Designing a minibinder against a bacterial oxidoreductase

Target oxidoreductase: MVGYDGSEFFFILKIQHKFVPTLLKQNSPSAIVNLGSKEGITTPPGNVGYSVSKAAIKVLTEQLAHELREISNHQVTAHLLVPGYTWTPMNFPNADFSQPNQKPDAPWSTKELMHFFEKSLLNDDFYIVGLDNEVTAEIDERRMEWSIGDIINNRPALSRWHRKYKDEFNEFLSQ

Starting minibinder: DIEEAILKLNFDEDGKPYERNVILISSPEIDREFRSWLYLAFSDKGSDIRVILISLDEENGKIIVRLVS

The two are predicted to dock like this:
């Protein structure tokens, strides 16, 4: 089922292929935003299909942004939105969102994410990496540095979750 | 028809292009996080950005283009 279970990626690719020429012809200022995930960047074990789909969307969006820089005279741009931990029904299926006092401190509210997203678009940021109140920006950055370091330092795949690398990873985060 | 829908949404009634159109592409089959965030984030009127959602209607397989902000 991997081919069809990757349908989000292929849907986006197909639609984007149809829409981009139209946006360019219309000469209308547009920002194309695809929804990524930190799971498509650091790819934790346990949800292979989701990680593959979000990694594919990241690469697709990066390629699109590069191509648009060459051909659109800055009229059409592409962006990758990567939410942090966010107060949403998907993350909190048992919560009553009509009750304002139920949100725990750790996730951002959707309004916080929306305002960050709007600010990031005005700043023309490509990577729109939302945060939360639990994981600092510095920790996120160290996690991503460690992840790409698997290739650079020839460590085992997903070494962050490898028993023999546990202490080294935790020490790396504290630096 | 998708091209016609984009044209109708990108230009105002006088034929002038809106200054910035944000185009989000979502598959309702897979990205529940995106839909949850989208509805909650933009349900409150007053957003300064114009958001156009392109999605797939799961019941009939047709592509939907709509203004959500």
């Amino acid at each position: 089922m991997v081919g069809y279970d990757g349908s989000e990626f292929f849907f986006i690719l197909k639609i984007q292929h149809k829409f981009v020429p139209t946006l360019l012809k219309q000469n209308s200022p547009s920002a194309i935003v695809n929804l990524g995930s930190k799971e498509g960047i650091t790819t934790p074990p346990g949800n292979v299909g989701y990680s593959v789909s979000k990694a594919a969307i990241k690469v697709l969006t990066e390629q699109l942004a590069h191509e648009l820089r060459e051909i659109s005279n800055h009229q059409v741009t592409a962006h990758l939105l990567v939410p942090g931990y966010t107060w949403t029904p998907m993350n909190f299926p048992n919560a009553d969102f009509s009750q304002p006092n139920q949100k725990p401190d750790a996730p951002w509210s959707t309004k916080e994410l929306m305002h960050f997203f709007e600010k990031s678009l005005l700043n023309d940021d490509f990577y729109i990496v939302g945060l939360d109140n639990e994981v600092t920006a510095e920790i996120d950055e160290r996690r991503m540095e460690w992840s790409i370091g698997d290739i650079i330092n020839n460590r085992p795949a997903l070494s962050r979750w490898h028993r023999k690398y546990k202490d080294e990873f935790n020490e790396f985060l504290s630096q | 028809d998708i091209e016609e829908a984009i044209l109708k949404l990108n230009f105002d009634e006088d034929g002038k292009p809106y200054e910035r159109n944000v185009i989000l592409i979502s598959s309702p089959e897979i990205d529940r996080e995106f839909r949850s965030w989208l509805y909650l984030a933009f349900s409150d009127k007053g957003s300064d950005i114009r958001v156009i959602l392109i999605s797939l209607d799961e019941e009939n397989g047709k592509i939907i283009v709509r203004l959500v902000s």

Every structure and binding outcome here is a computed prediction, and none comes from an experiment.

1. What does I2L do in the binder's first helix, where I2 rests against target F19? The calculation shows no real preference, so the starting design remains the running best. Leucine reaches target K18 as well as F19, and the two similar hydrophobic side chains appear interchangeable here.

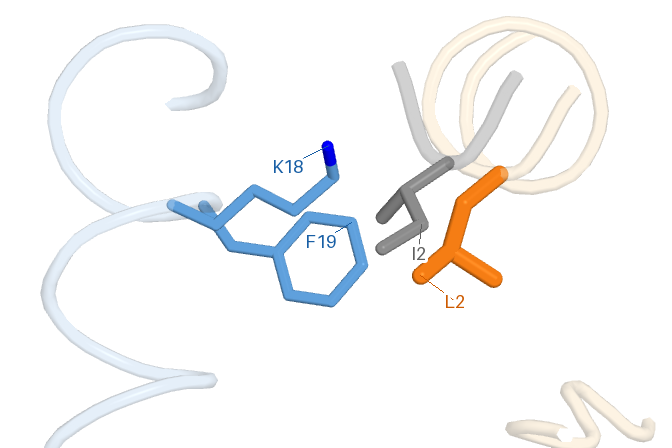
I2L beside target K18 and F19, with the old side chain gray, the new one orange and target residues blue. The close-ups each come from a single predicted structure, whose polar contacts are dashed; the discussion ignores those that don't recur across predictions.

2. How does I23V fare in the first strand, where I23 touches target L23 and pairs its backbone with target A31 and V33? The variant is expected to be a weaker binder, with no reliable bound pose. Valine is one carbon shorter, which may leave too little hydrophobic packing in this version of the binder.

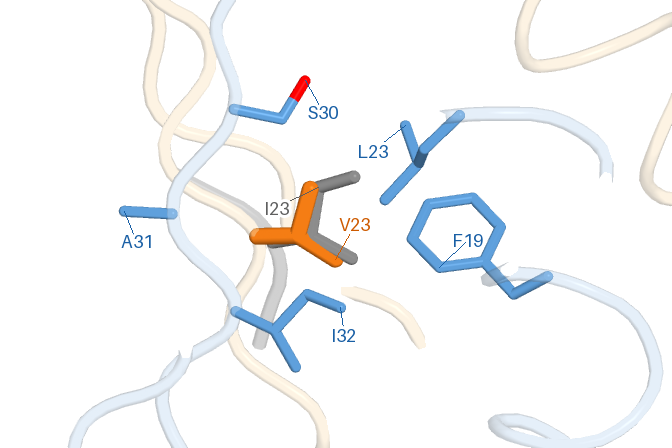
I23V near target F19, L23 and A31.

3. What follows from R20N, at a strand arginine that forms a salt bridge with target D124 and a hydrogen bond to the backbone of target L121? The calculation disfavors it and cannot place the binder confidently. Asparagine probably lacks both the reach and the charge for those links.

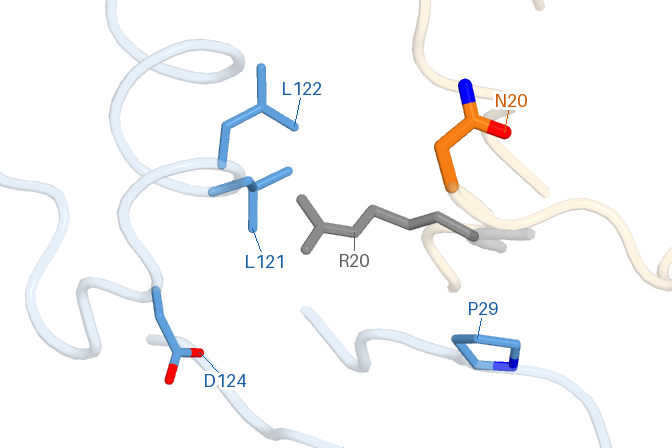
R20N near target L121 and D124.

4. What happens with S47T and I63T together, when loop residue S47 hydrogen-bonds to target E118 and strand residue I63 lies against target I15? This variant is expected to be a stronger binder and becomes the running best. T47 packs against target M114, the backbone of binder D48 bonds to E118, and T63 only grazes target F11 and I15. The added methyl at 47 may help, but neither mutation is tested alone.

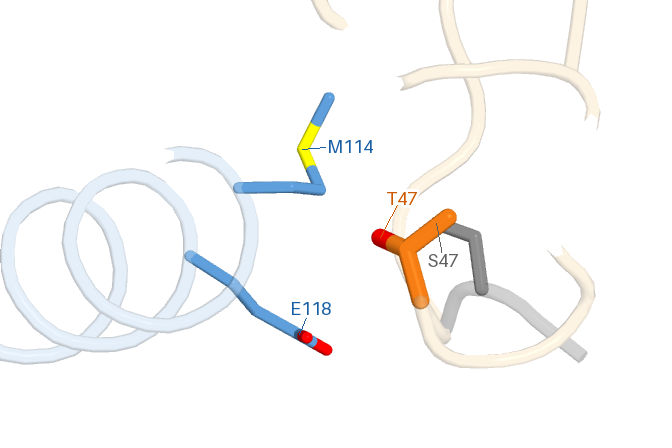
S47T with target M114 and E118.

5. Does L40M matter, given that L40, in the second helix, has no consistent target contact in the running best? Predicted binding is essentially unchanged, and leucine stays. Methionine finds no lasting partner either, which probably explains the indifference.

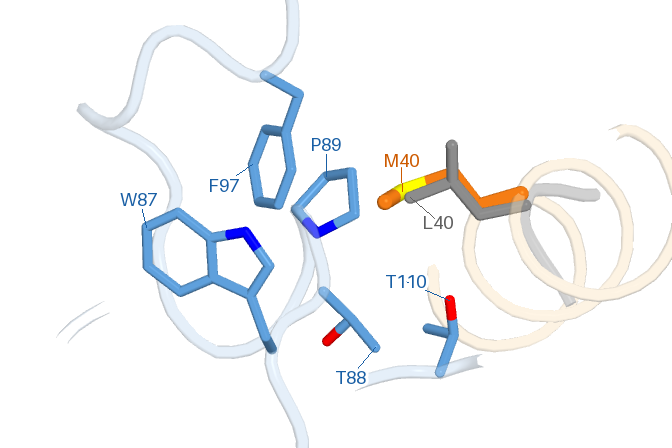
L40M near target P89, F97 and T110.

6. What about W37L with L40Y, both in the second helix, where W37 leans on target T110 and L40 is unengaged? The pair is disfavored by the calculation. L37 still meets T110 and Y40 reaches target K111, while binder F34 exchanges target L35 for M114. These contacts do not clearly explain the decline or show which mutation causes it.

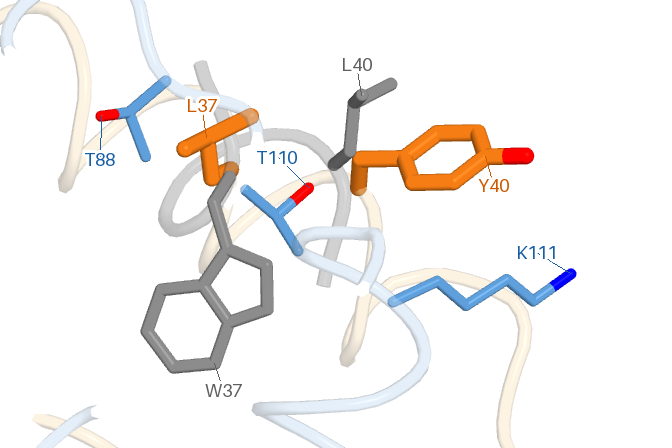
W37L and L40Y near target T110 and K111, with the old binder laid onto the new pose.

7. How does the binder respond to F11V, in a loop where its F11 just brushes target Q26 and S28? A weaker binder is expected. Valine retains only a faint contact with Q26. So small a change at the interface explains little, though the ring may help shape the binder's loop.

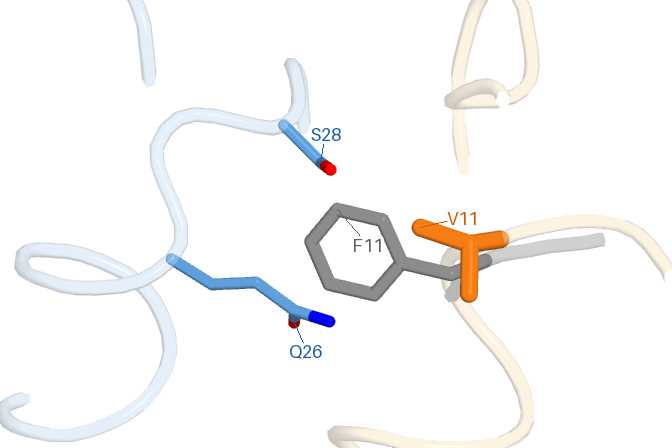
Binder mutation F11V near target Q26 and S28.

8. What is the effect of F34R, at a second-helix phenylalanine that sits against target L35? The calculation strongly disfavors it, and no dependable complex emerges. The likely cause is that a charged group, costly to strip of water, replaces a ring in a hydrophobic contact.

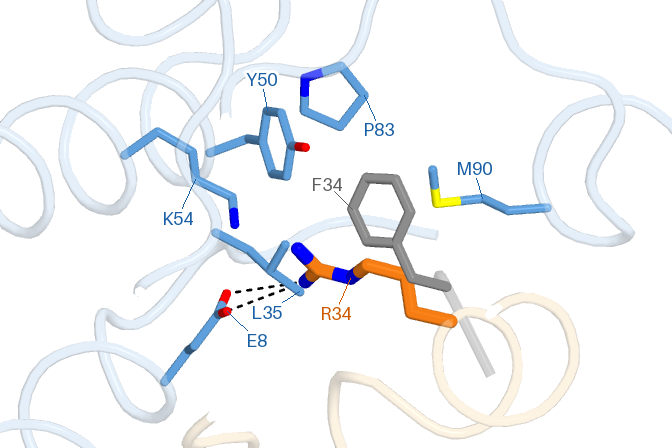
F34R near target L35, Y50 and M90.

9. What comes of combining I6F, E19V, S26L and I54Y? Binder I6 contacts target F19 from the first helix, loop residue E19 grazes target P29, strand residue S26 grazes target F11, and strand residue I54 contacts target I15 and F19. The variant is expected to be a much weaker binder, and its placement is uncertain. Two new rings around target F19 might crowd the interface, but no single mutation can be blamed.

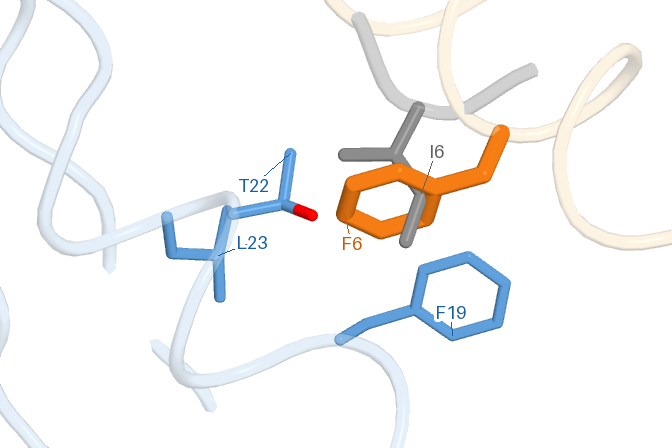
I6F near target F19, T22 and L23.

10. How do R20Y and I30R fare, when R20 bonds to target T77, L121 and D124, and loop residue I30 lies against target E8 and L35? They are heavily disfavored by the calculation, which finds no convincing pose. Tyrosine cannot form the salt bridge, and the new arginine brings charge near hydrophobic L35, so either or both could be responsible.

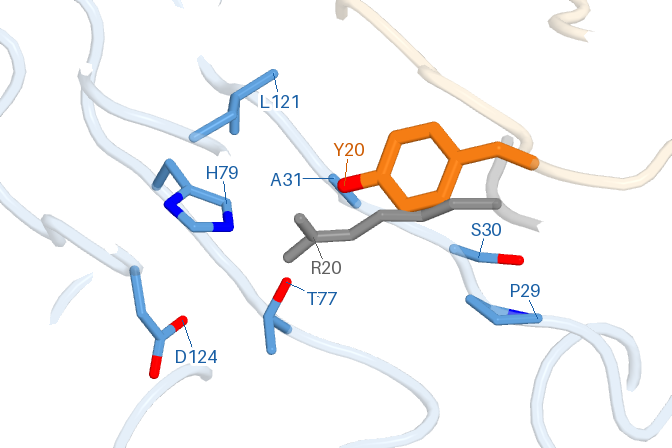
R20Y near target T77, L121 and D124.

11. What does W37A do, removing the helix tryptophan that touches target T110? The calculation favors it, making it the running best. The binder shifts, and A37 nestles against target T110, K111 and M114. Binder I25 gains backbone pairing with target L35, and binder N21 bonds to target S30, although R20 loses its bond to target L121. A very small side chain probably lets the helix settle closer, and the leucine in variant 6 may still be too large for that.

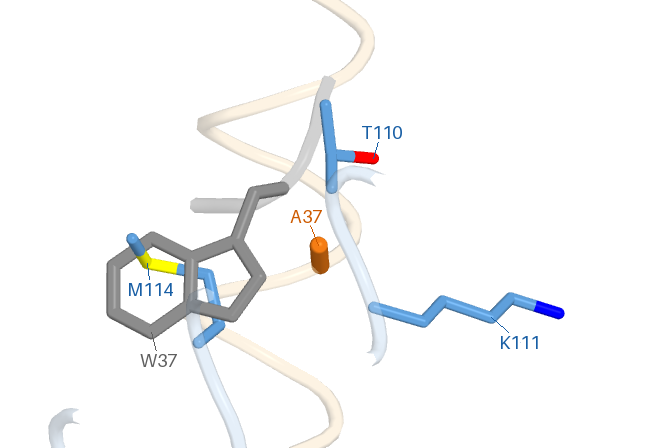
W37A with target T110, K111 and M114, the old binder laid onto the new pose.

12. What changes with S26T, in the first strand, where S26 now rests on target L35? A stronger binder is expected, and the mutation joins the running best. Threonine touches the same leucine, so the contacts say little about why. Its branching may steady the strand, a conformation that threonine generally suits.

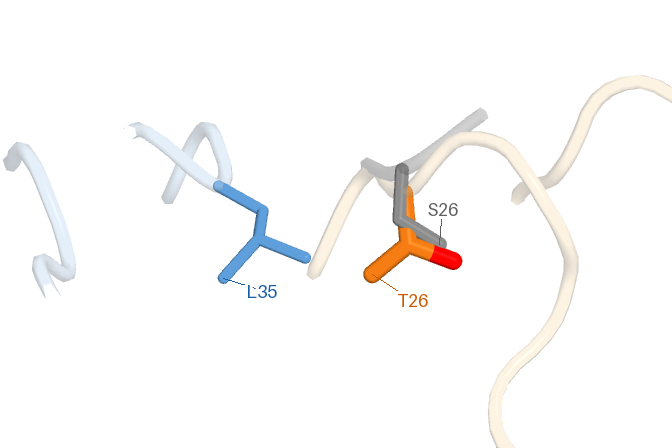
S26T against target L35.

13. What results from E19D, R20V, E33V and L56N together? Binder E19 grazes target P29, R20 engages target P29, T77 and D124, helix residue E33 grazes target F97 and T110, and strand residue L56 contacts target F11. This variant is expected to be a far weaker binder. D19 bonds to target S28, V20 makes a backbone bond to target Q26, V33 meets target P89 and T110, and N56 stays on F11. However, the D124 salt bridge disappears, as does the backbone pairing of binder N21 with target P29. Those losses may outweigh the gains, though the four effects cannot be separated.

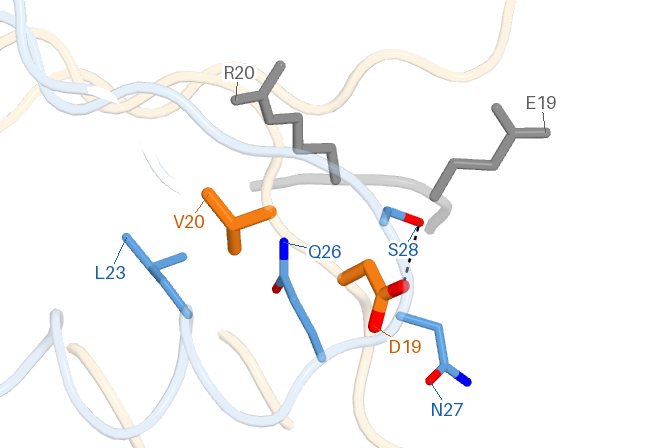
R20V and E19D near target Q26 and S28, with the old binder laid onto the new pose.

14. How does the set N10F, I23V, K45Y and L56V fare? In the binder's helices, N10 bonds to target S28 and K45 has no stable partner. In its strands, I23 touches target F19 while pairing with target A31 and V33, and L56 touches target F11. The calculation favors the set, which becomes the running best. F10 covers target F19 and L23, Y45 packs against and hydrogen-bonds to target E118, and V56 meets target E8 and F11. V23 keeps only the backbone pairing. Since I23V alone is disfavored in variant 2, F10 may be supplying the packing that valine gives up, but no mutation can be credited individually.

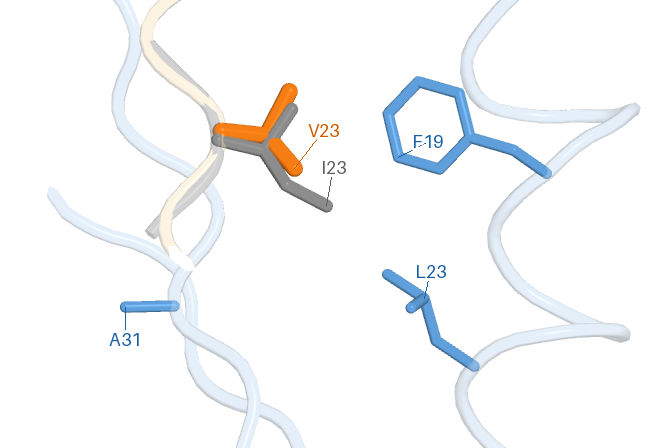
I23V near target F19, L23 and A31.

15. What does F11Y do, now that binder F11 lies against target T22 and Q26? It comes out about level in the calculation, so phenylalanine stays. Tyrosine keeps both contacts. Together with variant 7, this suggests that the ring matters and the hydroxyl adds little.

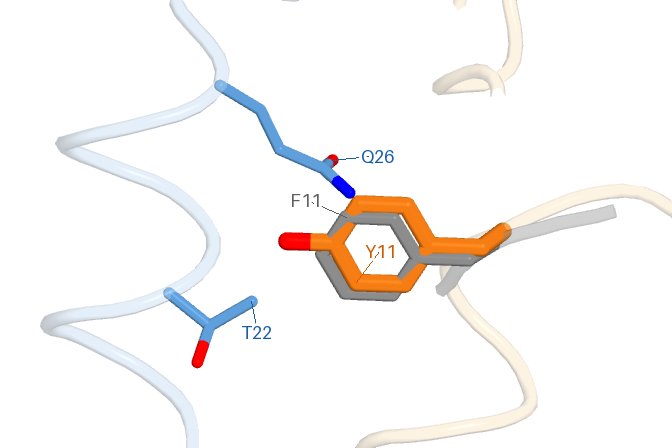
Binder mutation F11Y with target T22 and Q26.

16. What is the effect of S27D, at a loop serine that hydrogen-bonds to target E8 and, through its backbone, to target K54? The variant is expected to be a weaker binder and is set aside. Aspartate forms a salt bridge with K54 but puts its negative charge beside E8, and binder F34 loses contact with target T110 and L113. Repulsion and the lost hydrogen bonds probably cost more than the bridge returns.

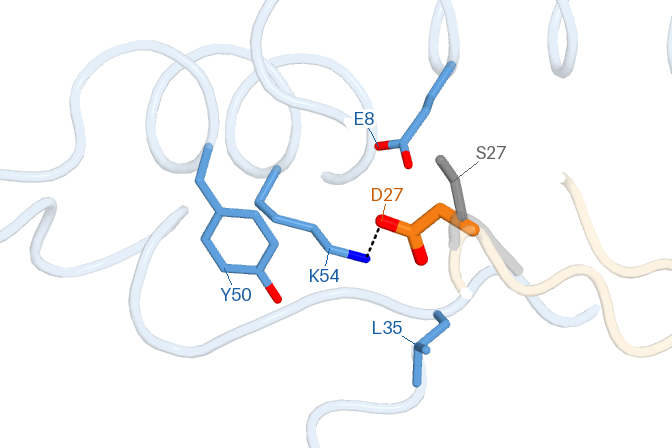
S27D with target E8 and K54.

The best design overall is variant 14, carrying N10F, I23V, S26T, W37A, K45Y, S47T, L56V and I63T. It is predicted to bind far more strongly than the starting design, with a confidently modelled interface.

Its sequence: DIEEAILKLFFDEDGKPYERNVVLITSPEIDREFRSALYLAFSDYGTDIRVILISVDEENGKTIVRLVS

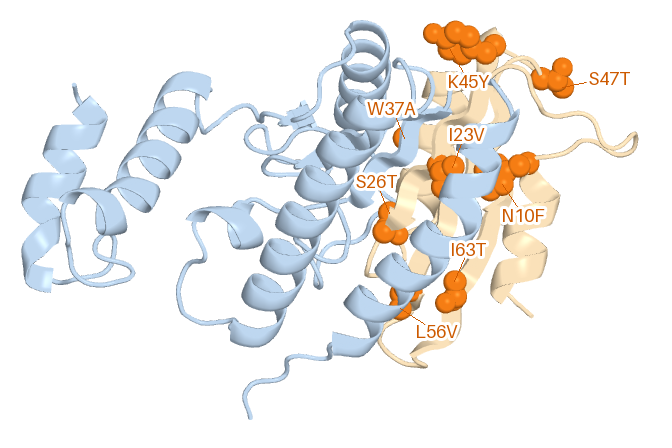
The whole final complex, with the target pale blue, the binder pale orange and side chains that differ from the start as orange spheres.

The predictions favor a binder whose first strand pairs through residues 21, 23 and 25 with the backbone of target P29, A31, V33 and L35, with threonine at 26. On one side, hydrophobic binder residues 6, 7, 10 and 25 surround target F19, and a ring at binder position 11 lies along target T22 and Q26. On the other, binder F34, L38 and F42 cover the target helix from T110 to L121, with a small alanine at 37 and a tyrosine at 45 reaching target E118. Binder position 27 suits a neutral hydrogen-bonding side chain beside target E8. Arginine is best kept at 20, since every variant replacing it is disfavored, although its salt bridge is absent from the final model. The calculations argue against charge at 34, an acid at 27, bulk at 37, and shortening the side chain at 11, or at 23 without other changes.